User: The target is a DUF4364 family protein from Eubacteriales: MARYGFIKTKEDVKFLILYSMCYLPDPATFEIMLDVCTWCDDGFTWFDFKEAFDELVATGHITVADPCADTTYQISEKGREALAAFENRLPYTVREAAQRSALRVVRQAHRDAVISTHSEAVQENDYLVRMGIDEVFALEMHAANAEQASLLEKTFRAHAEEIYQTLLHAMTRDYETKE

The starting binder is a nanobody, numbered sequentially along its chain: EVQLQASGGGLVQAGGSLRLSCAASGRTFSPIVMAWFRQAPGKEREFVTAILWRNGRTSYTDSVKGRFTISRDNAKNTVYLEMNSLKPEDTAVYYCATFAEERDENGYPTPPETYWGQGTQVTVSS

Backbone model:
Amino acid sequence: MARYGFIKTKEDVKFLILYSMCYLPDPATFEIMLDVCTWCDDGFTWFDFKEAFDELVATGHITVADPCADTTYQISEKGREALAAFENRLPYTVREAAQRSALRVVRQAHRDAVISTHSEAVQENDYLVRMGIDEVFALEMHAANAEQASLLEKTFRAHAEEIYQTLLHAMTRDYETKE
Amino acid sequence: EVQLQASGGGLVQAGGSLRLSCAASGRTFSPIVMAWFRQAPGKEREFVTAILWRNGRTSYTDSVKGRFTISRDNAKNTVYLEMNSLKPEDTAVYYCATFAEERDENGYPTPPETYWGQGTQVTVSS
Repeated sequence: MARYGFIKTKEDVKFLILYSMCYLPDPATFEIMLDVCTWCDDGFTWFDFKEAFDELVATGHITVADPCADTTYQISEKGREALAAFENRLPYTVREAAQRSALRVVRQAHRDAVISTHSEAVQENDYLVRMGIDEVFALEMHAANAEQASLLEKTFRAHAEEIYQTLLHAMTRDYETKE
Repeated sequence: EVQLQASGGGLVQAGGSLRLSCAASGRTFSPIVMAWFRQAPGKEREFVTAILWRNGRTSYTDSVKGRFTISRDNAKNTVYLEMNSLKPEDTAVYYCATFAEERDENGYPTPPETYWGQGTQVTVSS
């Protein structure tokens, strides 16, 4: 974390937002943009970011992308023109960090999108936990309580690929014993 | 509707400590940020600290860095504010807030809004 962050003004935060959006392949939620930008530099707070973000929306530099789905935002043509006029005012190190941060978030979003977990209480002391990797496998387990269900979901989301490999190995190994 | 319940305020001597908590309730909202603000008599409400729900990153206003710590319990939708080395200048009503999405009647998220809790008084005496 840099001692003096290079992002010092609300206008700097606005350009960071616009620049970062150009490195995301899809429209992004407020939360995603906050994650991307705060990872780049520690010179501004959530409050500074929210003010800058809201102003960009109000002035039409970013716009809502799909009103029928999760609220996502994308840079407008007006935003691209503003960025082009001032892009070189962002320090090179901030621009490089923004590109790396956007890539980091894209990789995480892909992983999150293909891994699913869900649990529900069937009755007292009986939880049904559903977990899976899209196009690969799904599993269903019962848990004795909410804490166990939560642990299963969290562990699966963190280690889904390893768990799959372990299951695959267990299901394909030789169980035959000579009589 | 989103409801925030803050607690843990009180009177403490300078140099002392307090722990505030704020529990959020409401089955149809998704927090993006949970934050603490404060308002001293005759002053505007000011940002103190926040925690980003997605990744747990924290931020602090300069006057509280090193003295205050925000933490969370995701399972309970609760945040805590550990306040140490308190000064008379920290005297204020402390408000918790969340920046969150709700689901509309069709199950779609609404644009995020800020929801405010009732304040809790913190008084630091000399």

How does it sit?

Reply: Mostly against target helices. Binder V33 in CDR1 and framework F37 and F47 gather around target W46, with the framework pair also meeting target F47. CDR2 covers target E31, L34, D35 and W39. In CDR3, F99 lies against target F30, W46 and K50, while R103 and P109 reach the target loop around D70. All structures and outcomes here are a model's predictions, not laboratory measurements.

User: What does V33Y/Y108F do? Binder V33 rests on target W46, and Y108 in CDR3 grazes target C68.

Reply: The modelled interaction gets much weaker, and no reliable pose emerges. Tyrosine may be too bulky beside target W46, but the two substitutions cannot be separated here. The starting design remains the parent, the best so far on which each step builds.

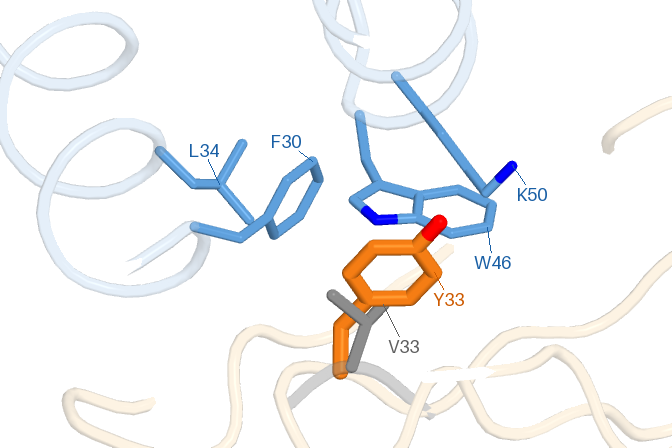
V33Y is overlaid on the parent's pose near target F30, L34, W46 and K50, with the old side chain gray, the new one orange and target residues blue. Each close-up shows one of several predicted models, with close polar atoms joined by dashes; the text counts only contacts that most of the models share.

User: And L52R, where the CDR2 leucine lies against target L34?

Reply: This is expected to reduce affinity sharply, and the model cannot place the binder with confidence. Despite the acidic residues nearby, a charged group probably suits this hydrophobic contact poorly.

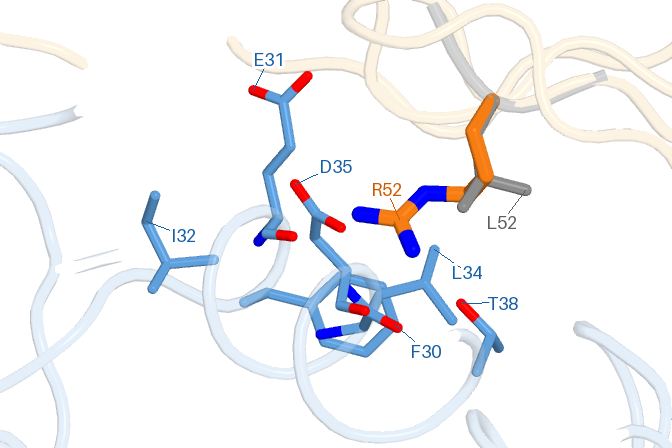
L52R is overlaid on the parent's pose near target E31, L34, D35 and T38.

User: What about V33I, at the contact with target W46?

Reply: It is predicted to bind more weakly, again with an uncertain pose. Isoleucine adds just a methylene group, which suggests there is little spare room here.

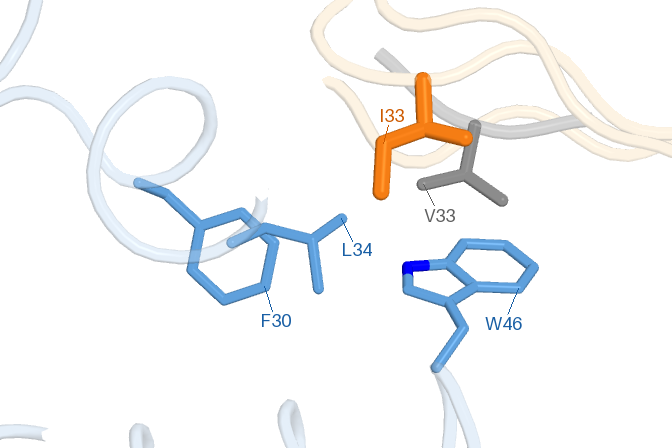
V33I is shown with target F30, L34 and W46.

User: Binder F99 sits against target F30, W46 and K50. How does F99D fare?

Reply: The modelled interaction weakens greatly, leaving no dependable pose. Aspartate could in principle pair with the lysine, but it likely pays heavily for losing hydrophobic surface and placing a charge between aromatic rings.

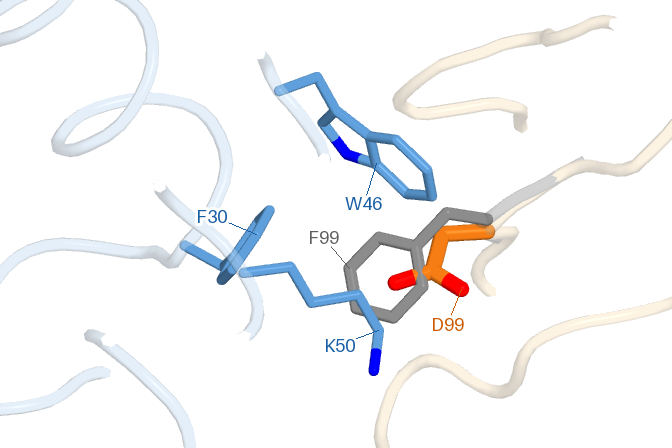
F99D is overlaid on the parent's pose near target F30, W46 and K50.

User: Take A50L/R54Y in CDR2. A50 brushes target W46, while R54 contacts target E31 and forms a salt bridge with D35.

Reply: The pair is expected to reduce affinity substantially, and the binding mode becomes unclear. Crowding at target W46, loss of the salt bridge, or both could be responsible.

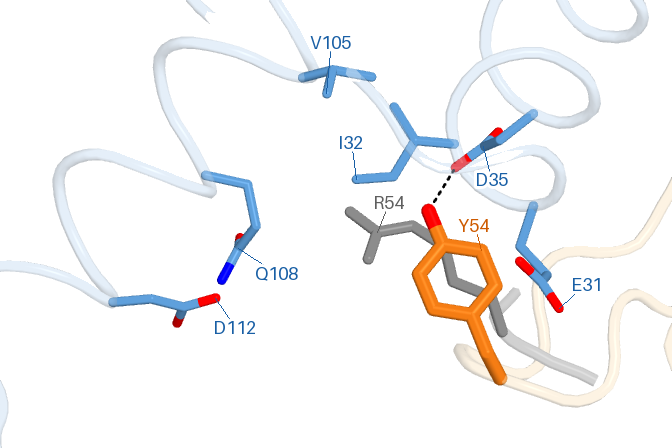
R54Y is shown with nearby target residues, including E31, I32 and D35.

User: What happens with P109L? This CDR3 proline rests on target A69 and D70.

Reply: The modelled interaction gets much stronger, and this becomes the parent. L109 lies against target D70, and its backbone hydrogen-bonds to D70 and T71, the latter main chain to main chain. Binder A50, P111 and P112 also settle against target W46, T71 and F30, respectively. Replacing proline frees an amide NH and loosens the backbone, which may matter more than the leucine side chain itself.

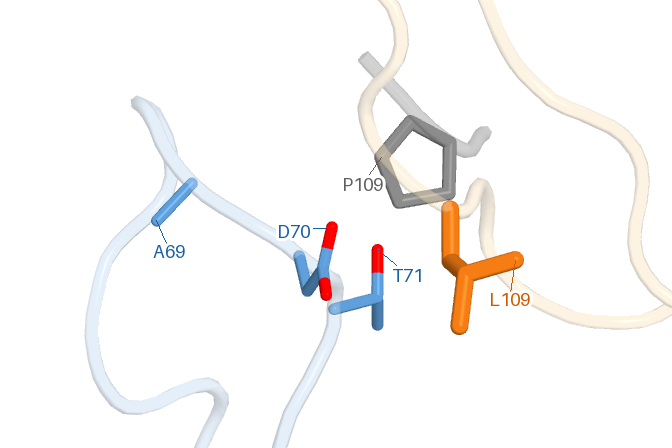
P109L is shown with target A69, D70 and T71.

User: How about L52R/Y108H? Binder L52 now touches target L34 and T38, and Y108 lies on C68 and A69.

Reply: This variant is predicted to bind far more weakly, with no trustworthy pose. L52R did similar damage alone, so it could be enough to explain this. The histidine's share is unknown.

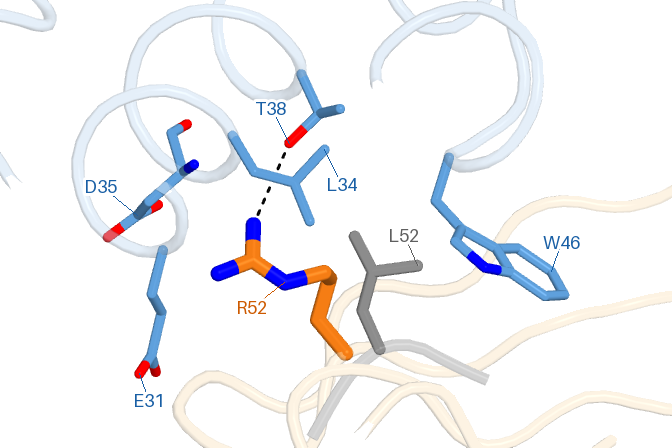
L52R is shown with target E31, L34, D35, T38 and W46.

User: Binder R103 forms a salt bridge with target D70. What does R103N do?

Reply: It weakens the modelled interaction. N103 makes no lasting contact with the target. Binder E101 no longer sits near the like-charged target E31, but that relief apparently does not make up for the lost bridge.

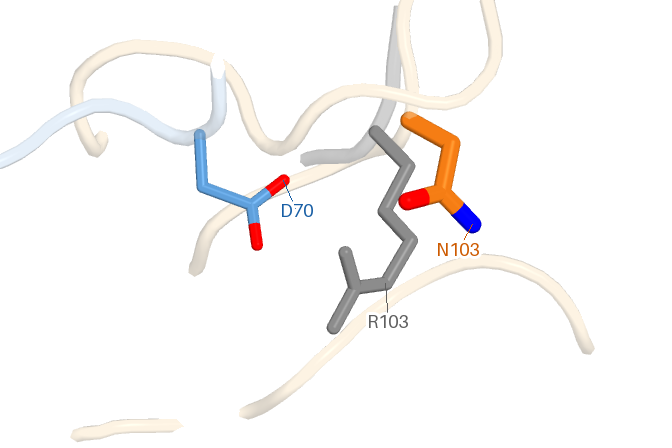
R103N is shown with target D70.

User: And L52M/F99L? Binder L52 meets target L34 and T38, and F99 meets F30, W46 and K50.

Reply: Together they are expected to enhance affinity, and both are carried forward. M52 reaches target L34, D35 and W46, while L99 contacts target F30, F47 and K50. Binder V33 and A35 gain contact with target F47, and R57 hydrogen-bonds to the backbone of target D35. Binder F47 leaves target W46, and binder E101 is no longer close to target E31. The hydrophobic core seems to repack more snugly, though neither substitution can take the credit alone.

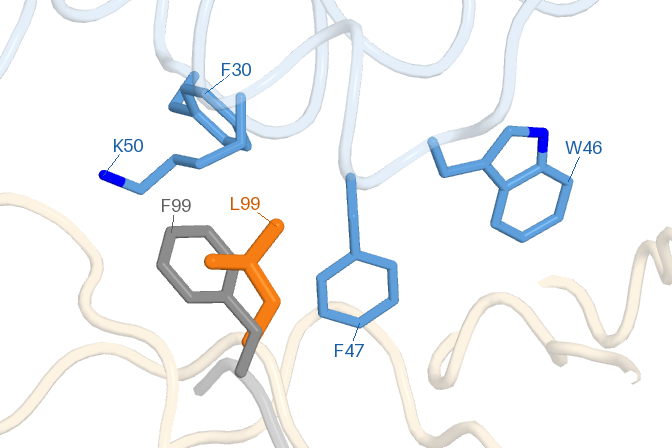
F99L is shown with target F30, W46, F47 and K50.

User: What about R103W/T110L in CDR3? R103 pairs with target D70, and T110 lightly touches target T71.

Reply: The modelled interaction gets far weaker. W103 only skims target A69, L110 finds no steady partner, and the binder shifts. Its L99 and W116 gain contact with target W46 and F47, respectively, but V33, A35 and A50 lose their hold on that pair. The missing salt bridge probably contributes, though T110L may too.

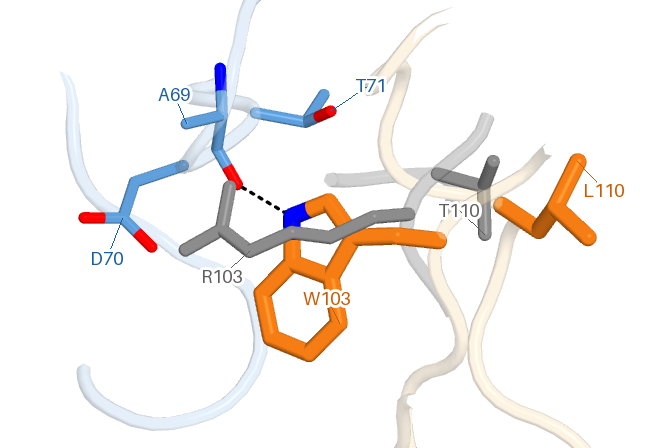
R103W/T110L is shown with target A69, D70 and T71.

User: And R103E, at the same salt bridge with target D70?

Reply: It is predicted to bind more weakly. E103 has no stable target contact, binder Y108 loses a hydrogen bond to the backbone of target C68, and L109 lets go of target D70. Repulsion may loosen the loop, but since neutral asparagine also fell short, the common factor is likely the missing arginine.

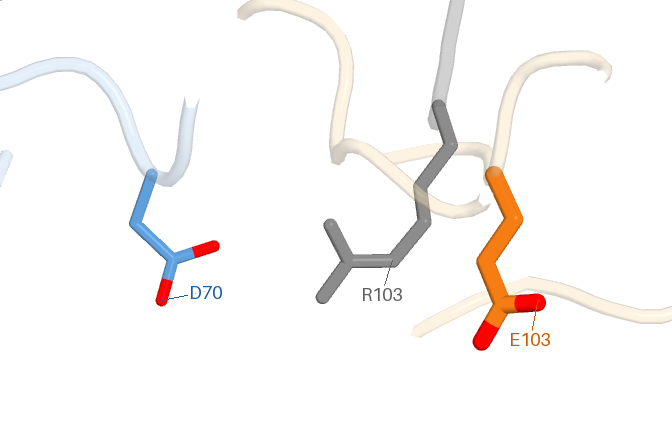
R103E is shown with target D70.

User: Binder P112 in CDR3 lies against target F30 and K50, and its backbone hydrogen-bonds to K50. What does P112V do?

Reply: The modelled interaction gets stronger, making this the new parent. V112 keeps the same contacts. Elsewhere, binder A97 meets target F47, while binder I32 loses touch with target F30. A less constrained backbone may help, but the contacts do not clearly explain the gain.

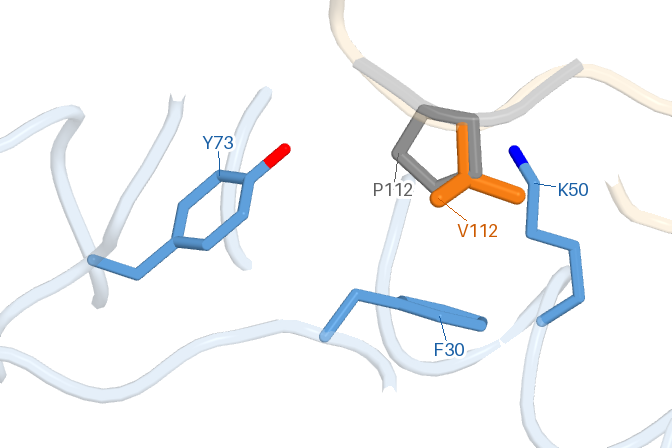
P112V is shown with target F30, K50 and Y73.

User: How does S59F fare? This CDR2 serine sits against target W46.

Reply: A large drop in affinity is expected. F59 still touches target W46, but binder V33 loses target F47 and P111 loses target T71. The ring may act as a wedge, disturbing the fit elsewhere.

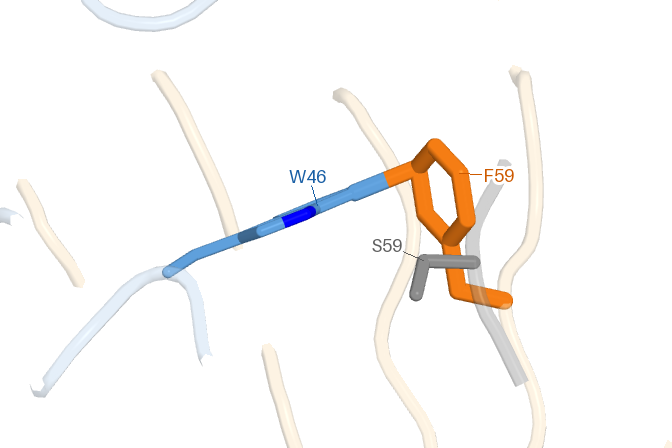
S59F is shown with target W46.

User: Consider M52Y/Y108H. Binder M52 contacts target L34, D35 and W46. Y108 lies on target C68 and A69 and hydrogen-bonds to the C68 backbone.

Reply: The variant is predicted to bind much more weakly. Y52 keeps target L34 and W46 but loses D35, while H108 keeps the hydrogen bond and A69 but no longer packs against C68. The pose moves: binder A35, F37 and L99 meet target W46, A50 leaves it, and V33 and A35 leave target F47. Either substitution could be driving this rearrangement.

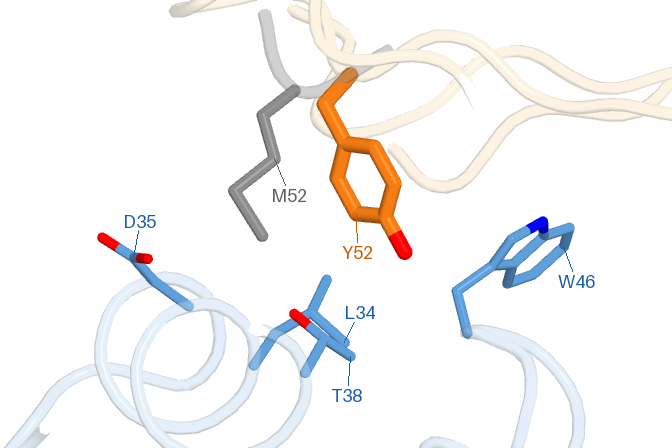
M52Y is shown with target L34, D35, T38 and W46.

User: What about I51K in CDR2, where the isoleucine hardly reaches target W46?

Reply: Predicted affinity stays about the same, so the parent is kept. K51 is just as marginal a contact, although binder V33 loses target F47. The side chain probably points away from the interface.

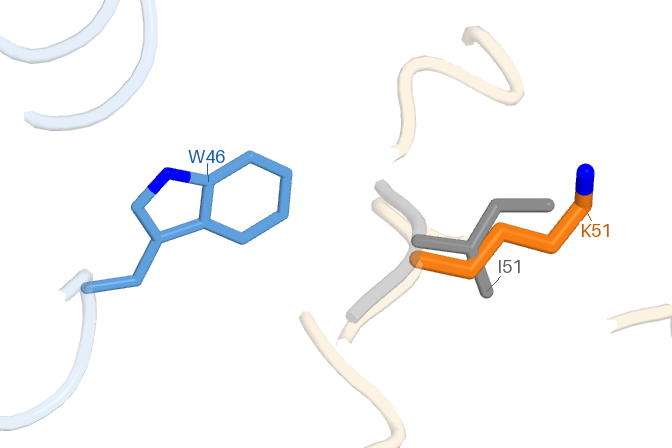
I51K is shown with target W46.

User: And Y108F alone? The tyrosine lies on target C68 and A69, with that hydrogen bond to the C68 backbone.

Reply: The modelled interaction is essentially unchanged, and the parent keeps tyrosine. F108 preserves the packing without the hydrogen bond, so the hydroxyl appears dispensable. That points toward V33Y as the problem in the first step, although the parent was different then.

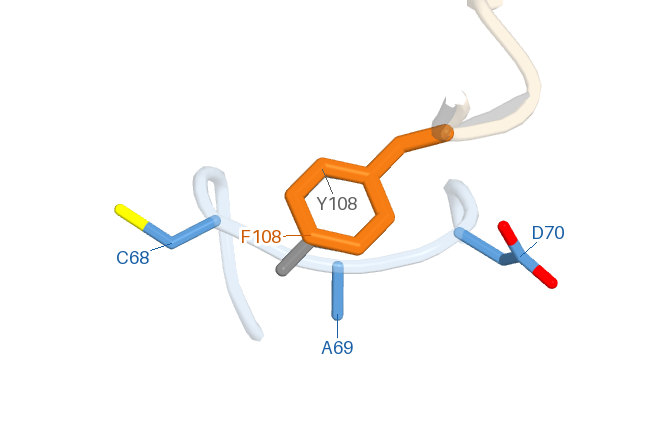
Y108F is shown with target C68, A69 and D70.

User: What does M52F do, where the methionine meets target L34, D35 and W46?

Reply: It is predicted to bind about as tightly, so methionine stays. F52 keeps those contacts and adds target E31, while binder N55 loses its hydrogen bond to target D35, perhaps an even trade. A ring evidently can fit, so the M52Y/Y108H result more likely reflects the tyrosine hydroxyl, the histidine or both.

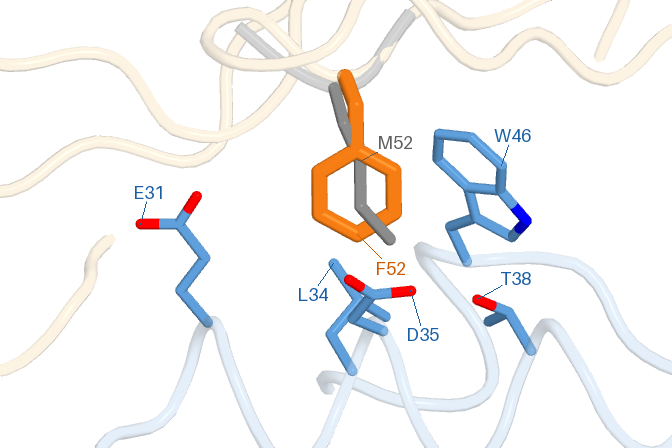
M52F is shown with target E31, L34, D35, T38 and W46.

User: Which design is best overall?

Reply: The one carrying L52M/F99L/P109L/P112V: EVQLQASGGGLVQAGGSLRLSCAASGRTFSPIVMAWFRQAPGKEREFVTAIMWRNGRTSYTDSVKGRFTISRDNAKNTVYLEMNSLKPEDTAVYYCATLAEERDENGYLTPVETYWGQGTQVTVSS

It is predicted to bind far more tightly than the starting design, and its interface is modelled with confidence.

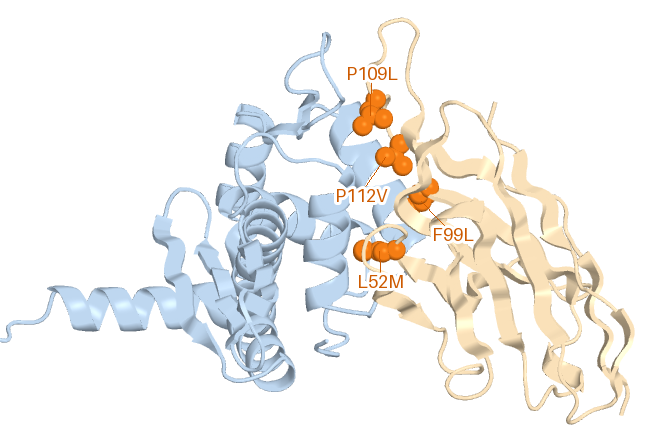
The final complex shows the target in pale blue and the binder in pale orange, with side chains that differ from the start as orange spheres.

User: So what does this target want from a binder?

Reply: The predictions favor close hydrophobic packing around target F30, L34, W46 and F47. That means nonpolar side chains at binder positions 52 and 99, with methionine or phenylalanine at 52 and leucine at 99 in the best combinations. They also favor keeping V33, A50 and S59 small beside target W46, though the evidence for A50 comes from a paired substitution.

At the edge, binder R54, N55 and R57 complement the acidic target E31 and D35. Along the target loop from C68 to T71, the predictions favor arginine at binder 103, tyrosine or phenylalanine at 108, and a backbone free to hydrogen-bond at 109, as leucine allows. Valine is preferred to proline at binder 112, against target F30 and K50.

The changes to avoid are putting charge into the core at binder 52 or 99, adding bulk at 33 or 59, and giving up R103.